# Recognizing a glutamate-rich surface of Bacillus HPr

A surface that mixes charged and nonpolar groups poses a double problem: a binder must cover the nonpolar patches while compensating any charge it strips of water. Such a site lies on an HPr family phosphocarrier protein from Bacillus, spanning the N-terminus, several strands and the start of a helix. The binder is an antibody Fv. All structures and outcomes here come from computation, not experiment.

Target sequence: MIEKQYTIIASTGFARAATLLVRAACKFHSHVFLLHQKKCVNLKNPPKSLIDVMSLGITPGTHIQIRAEGIDEEQALQTIENQVGRSGFIDSS

Starting Fv: VH: QVQLVQSGAEVKKPGSSVKVSCKASGYSFTRAQISWVRQAPGQGLEYLGIIDPMIGTINYNEKFKGRVTITADKSTSTAYMELSSLRSEDTAVYYCARTDVITLGRKNYKMVWGQGTMVTVSS VL: DVVMTQSPLSLPVTLGQPASISCRSSQSVLGSLGRNRLYWFQQRPGQSPRRLIYEGSNRDSGVPDRFSGSGSGTDFTLKISRVEAEDVGVYYCMQSFQSQYTFGQGTKLEIK

Predicted complex (target, then binder):
Amino acid sequence: MIEKQYTIIASTGFARAATLLVRAACKFHSHVFLLHQKKCVNLKNPPKSLIDVMSLGITPGTHIQIRAEGIDEEQALQTIENQVGRSGFIDSS
Amino acid sequence: QVQLVQSGAEVKKPGSSVKVSCKASGYSFTRAQISWVRQAPGQGLEYLGIIDPMIGTINYNEKFKGRVTITADKSTSTAYMELSSLRSEDTAVYYCARTDVITLGRKNYKMVWGQGTMVTVSS
Amino acid sequence: DVVMTQSPLSLPVTLGQPASISCRSSQSVLGSLGRNRLYWFQQRPGQSPRRLIYEGSNRDSGVPDRFSGSGSGTDFTLKISRVEAEDVGVYYCMQSFQSQYTFGQGTKLEIK
């Protein structure tokens, strides 16, 4: 299992970022989870995953963690970071 | 600092069950996984399974096929391993260990082992 | 399953001499980000295991620098530059590339 923490920097485009996140996670064999303030969302169960991410109430200046577990966990995490980072939603540093 | 304290030694009869506890302290219990490993006398290490207390996912060694149940109680920061249908070959020291999630952009945490729990299965 | 094979299984060494332990995996344990999912453990007589090396070559804090790990993919080596009396015990490699972790058979290090 591998994880990375990100800081949320944008308050707009969250539905798009959440959609990118769920779609990217579904491309991989690994299980992928979003963690926020002790809440956990399975990202590989659309359409429920999108509803659950939107329900987290994520705001700028807060943190999320993405956890991935499986044969392709490292590529899953890297691809998710790249795609969501390009949207300007997270600070990937 | 980080510590895993296991329940005491047990003597069991064949066909019974044993439940070993592993109390964690010195860190946020949901930030790491707990793995279970056993060692029969004079033998090597054998993986039993791992639990992620945050997500609730569990992976078992297929060799034990339904005999092992791993659980965690977040409110007490305690993990449990139960082995059912005990046989003489299940006589071993049972260890819990904090297995860190690999965190990118940060150094890995030190792995921590419990003191071990001797389980003896005899008639 | 990833099979981990250690060599030798018994290693008698003269005090102050070097020791070398090999570990081979049945498939690569190198992740796509270049991390070797391989670990070395020491178990002294009557004690819990202790991690020495993580990700193939990194020493845990408090591990003496006479211990070093090397290798990548399928072939790994643990070296002790000068064996001390406290180094007696059994050494295991382990892989975490798959969620079902597997150990090598162990290498018993003894002082001649």

Numbering is sequential along each chain. Binder residues carry VH or VL, and all others belong to the target. Each mutant is made from, and compared with, the reference, meaning the best design so far.

## CDR-L1 at the helix

The first mutant carries VL p.Arg37Tyr, and its predicted binding is far weaker than that of the reference. VL Arg37 forms salt bridges with target Glu73 and Glu74, which a neutral tyrosine cannot do. Lost charge pairing is a plausible cause, although the mutant cannot be placed reliably on the target.

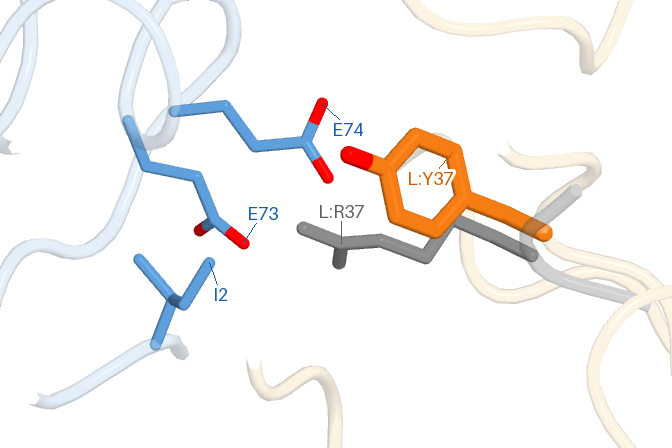
VL p.Arg37Tyr is overlaid on the reference pose near target Ile2, Glu73 and Glu74, with the old side chain gray, the new one orange and target residues blue. Only one of the repeated predictions is pictured each time, with dashes for its possible hydrogen bonds; only those that persist from model to model count as bonds in the text.

Following VL p.Gly31Tyr/p.Phe97Met, computed affinity falls sharply. In the reference, VL Gly31 only grazes target Glu74, and VL Phe97 in CDR-L3 has no consistent partner. A ring in place of glycine might crowd the loop, but the new binding geometry is uncertain and neither edit is isolated.

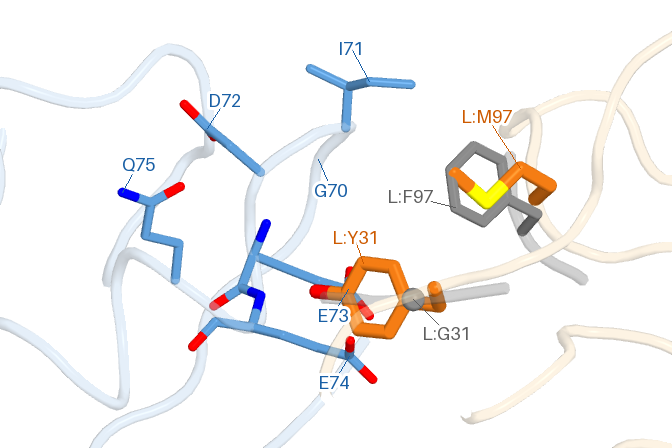
VL p.Gly31Tyr/p.Phe97Met is overlaid on the reference pose beside target Gly70 through Gln75.

With VL p.Ser32Tyr/p.Arg37Lys, the Fv is expected to bind more weakly. The backbone of VL Ser32 hydrogen-bonds to target Glu74 in the reference. Tyrosine adds bulk there, while lysine keeps the charge of VL Arg37 without its broad guanidinium group. With no dependable model of the complex, either could be responsible.

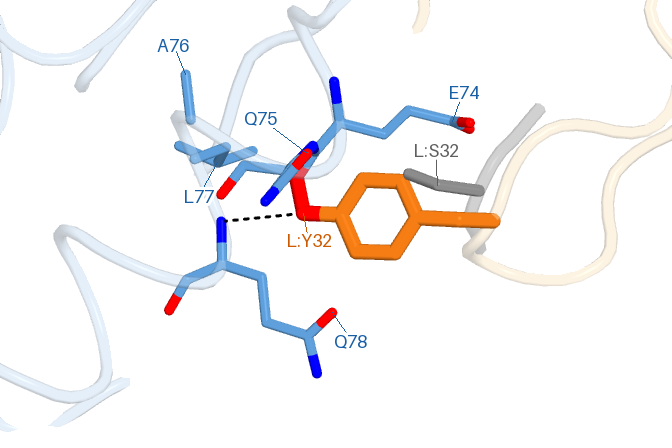
VL p.Ser32Tyr is shown beside target Glu74 through Gln78.

## Backbone contacts in CDR-H3 and CDR-L1

VH p.Ile102Val appears unfavorable to predicted binding. VH Ile102 pairs its backbone with those of target Met1 and Glu3 and rests against Ile2. Valine is one carbon smaller and may fill that space less well, though its placement is unresolved.

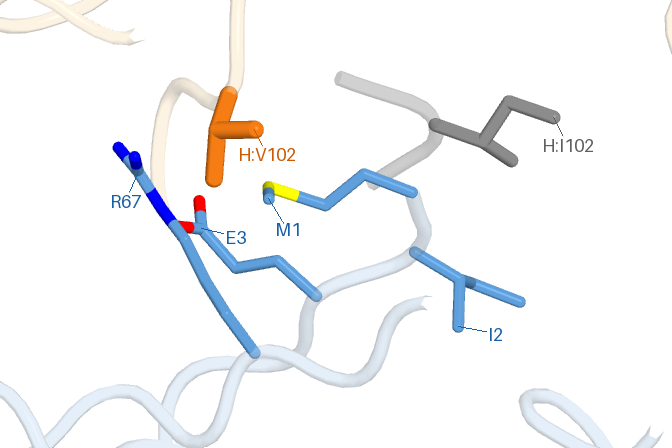
VH p.Ile102Val is overlaid on the reference pose near target Met1, Ile2, Glu3 and Arg67.

For the VL p.Ser32Arg mutant, modelled binding is far weaker than that of the reference. A cation might seem suited to target Glu74, but VL Ser32 engages that residue through its backbone. No trustworthy pose emerges, so limited room is only an inference, consistent with the earlier tyrosine mutant.

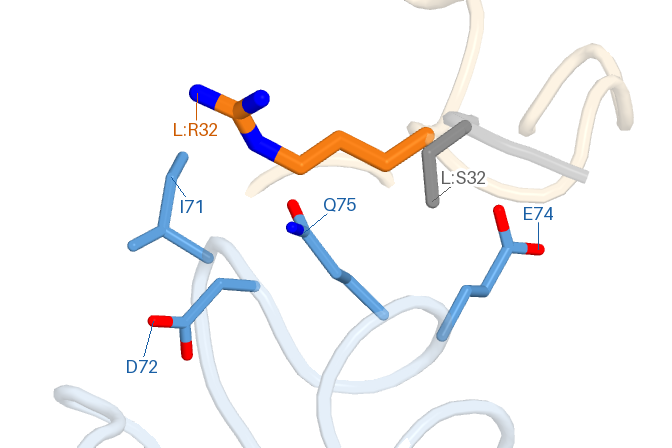
VL p.Ser32Arg is overlaid on the reference pose near target Ile71, Asp72, Glu74 and Gln75.

## Around the N-terminus and the sheet

After VH p.Gln33Arg, predicted affinity increases, and this mutant becomes the reference. Both side chains lie against target Met1, so the contacts do not explain the gain. Longer-range attraction to nearby Glu69 may contribute, although no salt bridge appears in this model.

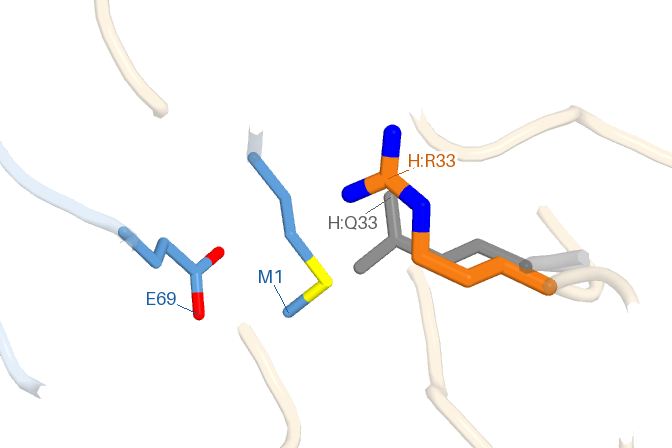
VH p.Gln33Arg is shown with target Met1 and Glu69.

Following VH p.Leu104Pro, the Fv is predicted to bind more weakly. VH Leu104 contacts target Ile2, Lys4 and Leu77 and shares a backbone hydrogen bond with Glu3. Proline keeps only the Ile2 contact, probably because its ring has less reach and its backbone lacks an amide hydrogen. VH Thr103 also releases Glu3 and VH Ile55 leaves Met1, while the VH Thr30 backbone gains a hydrogen bond to Arg67.

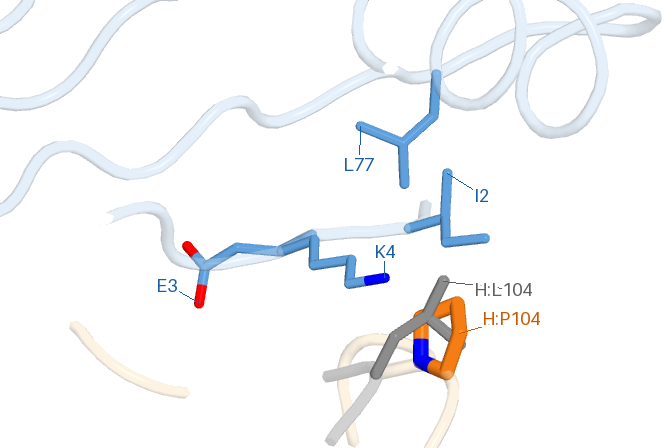
VH p.Leu104Pro is shown with target Ile2, Glu3, Lys4 and Leu77.

VH p.Ile55Val appears favorable to computed binding and is carried forward. Isoleucine at this CDR-H2 position touches target Met1, Phe33 and Cys40, whereas valine retains Phe33 and Cys40. Neighboring VH Met54 now reaches Cys40, suggesting that the smaller residue lets the loop settle against the sheet. The gain comes even though VH Thr103 loses contact with Glu3.

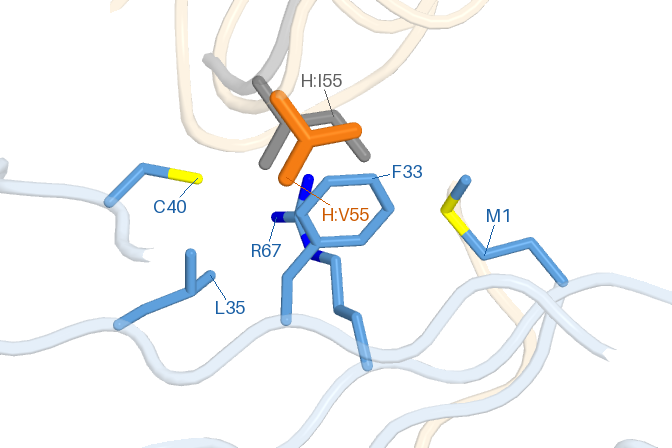
VH p.Ile55Val is shown with target Met1, Phe33, Leu35, Cys40 and Arg67.

## Across the sheet and the helix

The next mutant combines VH p.Thr57Tyr/VL p.Gly31Lys, and its predicted binding is stronger, so both edits enter the reference. VH Thr57 touches target Phe33 and hydrogen-bonds to Glu69; tyrosine instead spreads across Met1, His31, Phe33 and Glu69. Where glycine merely brushes Glu74, VL Lys31 lies along Glu73 and Glu74, forms a salt bridge with Glu73 and hydrogen-bonds to the Gly70 backbone.

Among other shifts, VH Arg33 gains a salt bridge to Glu69 as VH Asn59 loses its hydrogen bond there, and VH Thr103 bonds to Glu3 again. Aromatic coverage and charge pairing both suit this surface, but their contributions cannot be separated.

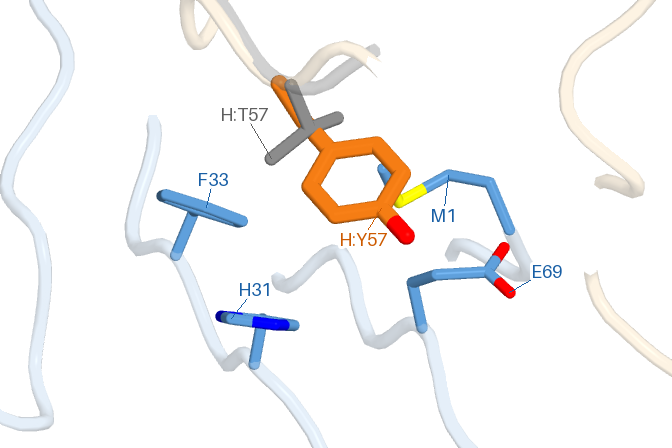
VH p.Thr57Tyr is shown with target Met1, His31, Phe33 and Glu69.

When VH p.Ile102Val is made in this newer reference, computed affinity again decreases. Valine preserves the backbone pairing with target Met1 and Glu3 and still touches Ile2. VH Thr103 loses its hydrogen bond to Glu3, but that also happens in the favorable VH p.Ile55Val mutant, so the contacts give no clear explanation.

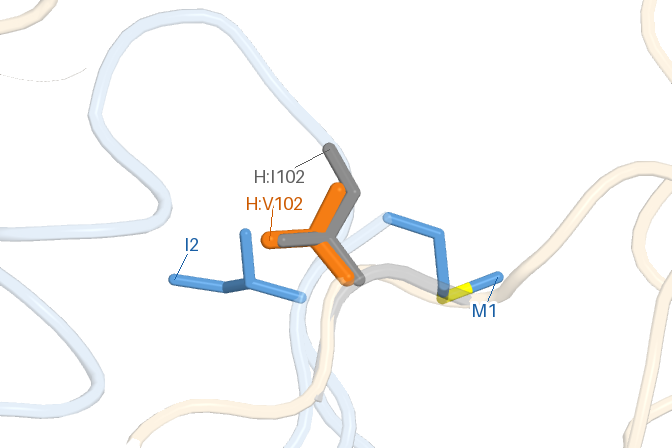
VH p.Ile102Val is shown with target Met1 and Ile2.

With VL p.Leu33Val/p.Arg37Phe, the Fv is expected to bind much more weakly. VL Leu33 rests on target Glu74 and hydrogen-bonds to it through the backbone, whereas valine makes no lasting contact. Phenylalanine reduces the salt bridge between VL Arg37 and Glu73 to a glancing touch. The VL Ser32 backbone also releases Glu74, and VH Tyr57 leaves Met1. CDR-L1 seems to loosen despite a new salt bridge from VL Arg35 to Glu74, though neither edit can be blamed alone.

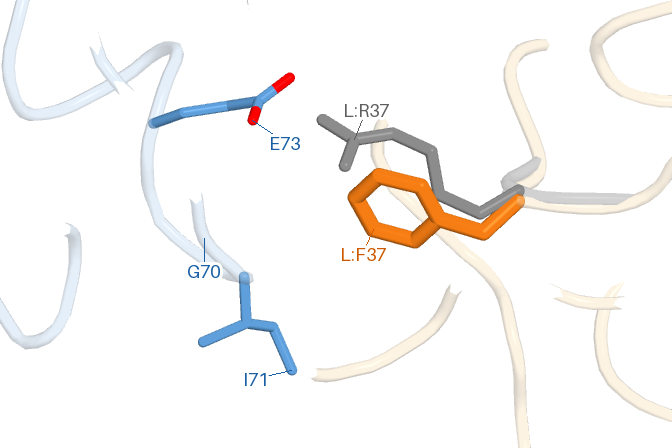
VL p.Arg37Phe is shown near target Gly70, Ile71 and Glu73, with the reference overlaid on the mutant pose.

VH p.Val55Met/VL p.Lys31Ser appears strongly unfavorable to modelled binding. Methionine keeps valine's contacts with target Phe33 and Cys40 and adds Met1 and Arg67, but VH Met54 loses Lys39 and Arg67. Serine hydrogen-bonds to Glu74 while giving up lysine's links to Gly70 and Glu73, and VL Arg37 gains a salt bridge to Glu74. Crowding at the sheet, lost charge at the helix, or both could account for the drop.

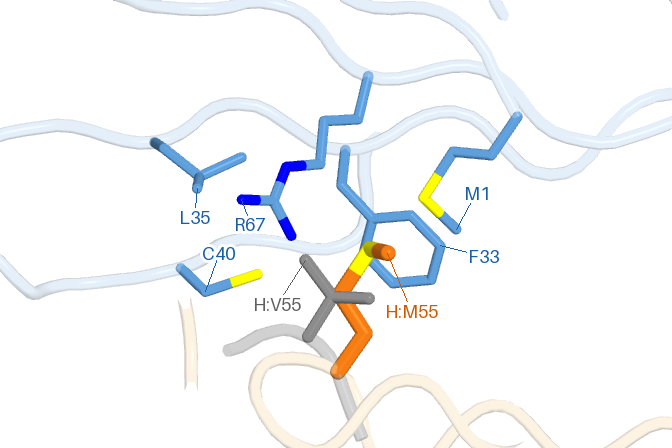
VH p.Val55Met is shown with target Met1, Phe33, Leu35, Cys40 and Arg67.

For VH p.Tyr57Phe, predicted binding is on par with that of the reference, which keeps tyrosine. Phenylalanine covers the same target residues, Met1, His31, Phe33 and Glu69, suggesting that the hydroxyl contributes little. VL Lys31 loses its hydrogen bond to Gly70 without evident cost.

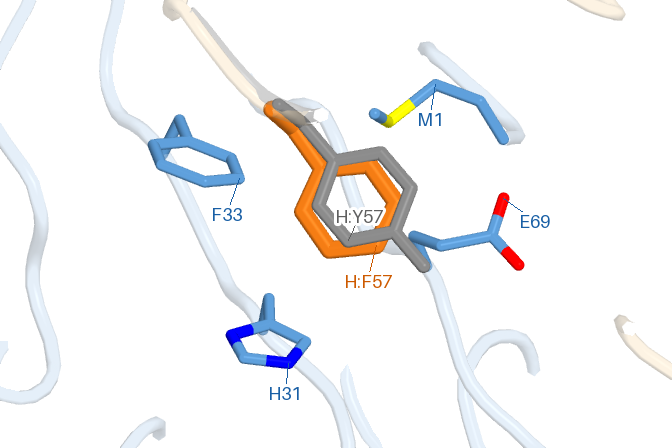
VH p.Tyr57Phe is shown with target Met1, His31, Phe33 and Glu69.

Following VH p.Ile102Arg/VL p.Arg35Glu, computed affinity decreases. VH Arg102 retains isoleucine's backbone bond to target Glu3 but loses Met1 and Ile2, and VH Val101 also leaves Ile2. VL Arg35 only skims Glu74, and its replacement finds no stable partner. Disturbed strand pairing and repulsion from the acidic helix are both possible causes.

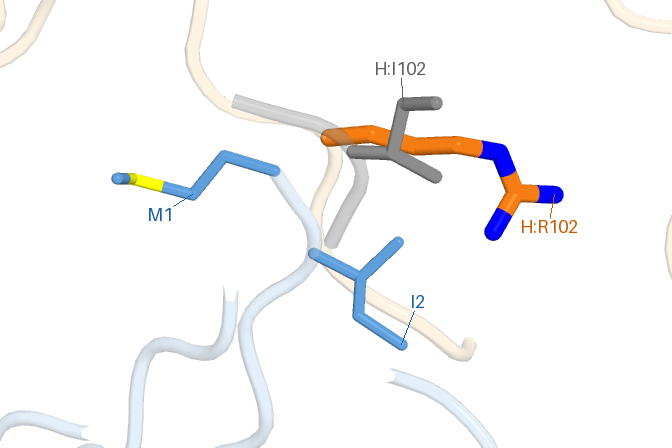
VH p.Ile102Arg is shown with target Met1 and Ile2.

With VL p.Leu33Arg, the Fv is predicted to bind more weakly. Arginine keeps leucine's packing and backbone hydrogen bond at target Glu74 and adds a hydrogen bond to Gln78. These contacts do not explain the loss, although desolvating and ordering a long charged side chain may cost more than the new bond returns.

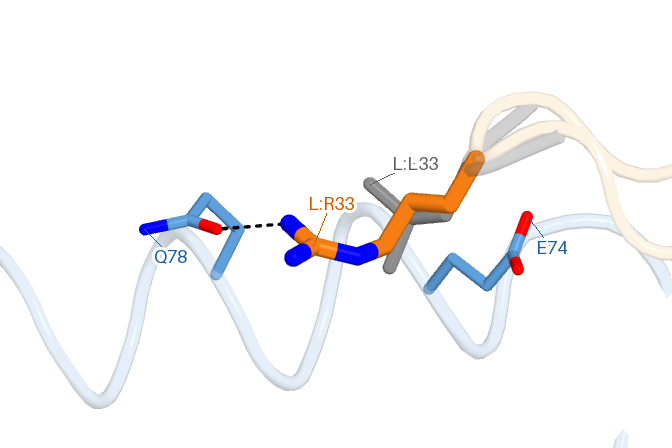
VL p.Leu33Arg is shown with target Glu74 and Gln78.

## The interface as a whole

The highest-ranked design carries VH p.Gln33Arg/p.Ile55Val/p.Thr57Tyr and VL p.Gly31Lys, and its predicted binding is far stronger than that of the starting Fv. Its interface is modelled with confidence.

Final Fv: VH: QVQLVQSGAEVKKPGSSVKVSCKASGYSFTRARISWVRQAPGQGLEYLGIIDPMVGYINYNEKFKGRVTITADKSTSTAYMELSSLRSEDTAVYYCARTDVITLGRKNYKMVWGQGTMVTVSS VL: DVVMTQSPLSLPVTLGQPASISCRSSQSVLKSLGRNRLYWFQQRPGQSPRRLIYEGSNRDSGVPDRFSGSGSGTDFTLKISRVEAEDVGVYYCMQSFQSQYTFGQGTKLEIK

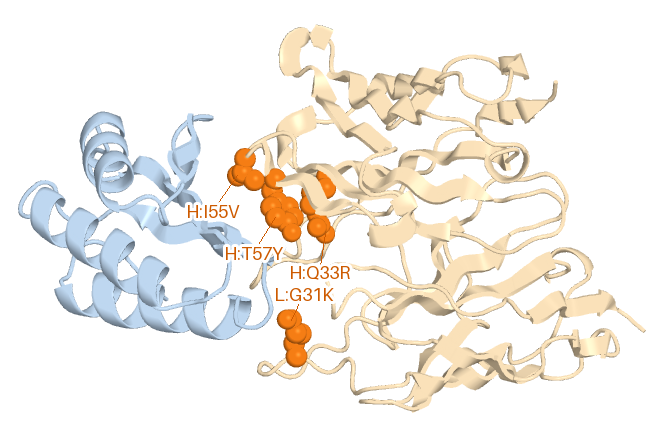
The final complex is shown with the target pale blue, the binder pale orange and side chains that differ from the start as orange spheres.

At the target's N-terminal strand, the predictions favor backbone pairing with Met1 and Glu3, supported by the large aliphatic side chains of VH Ile102 and VH Leu104. Shortening the former or placing proline at the latter is disfavored.

On the sheet, they favor compact VH Val55 against Phe33 and Cys40, and accept either tyrosine or phenylalanine at VH position 57. Complementary charges flank this patch, with VH Arg33 facing target Glu69 and VH Asp52, which is never varied, facing Arg67.

At the helix, they favor cations directed at Glu73: VL Arg37 and probably VL Lys31, whose effect is never isolated. Small VL Ser32 and nonpolar VL Leu33 hold Glu74 through their backbones. Arginine at either position is best avoided, as is an aromatic replacement for VL Arg37. Even on this acidic surface, positive charge is predicted to help only at particular positions.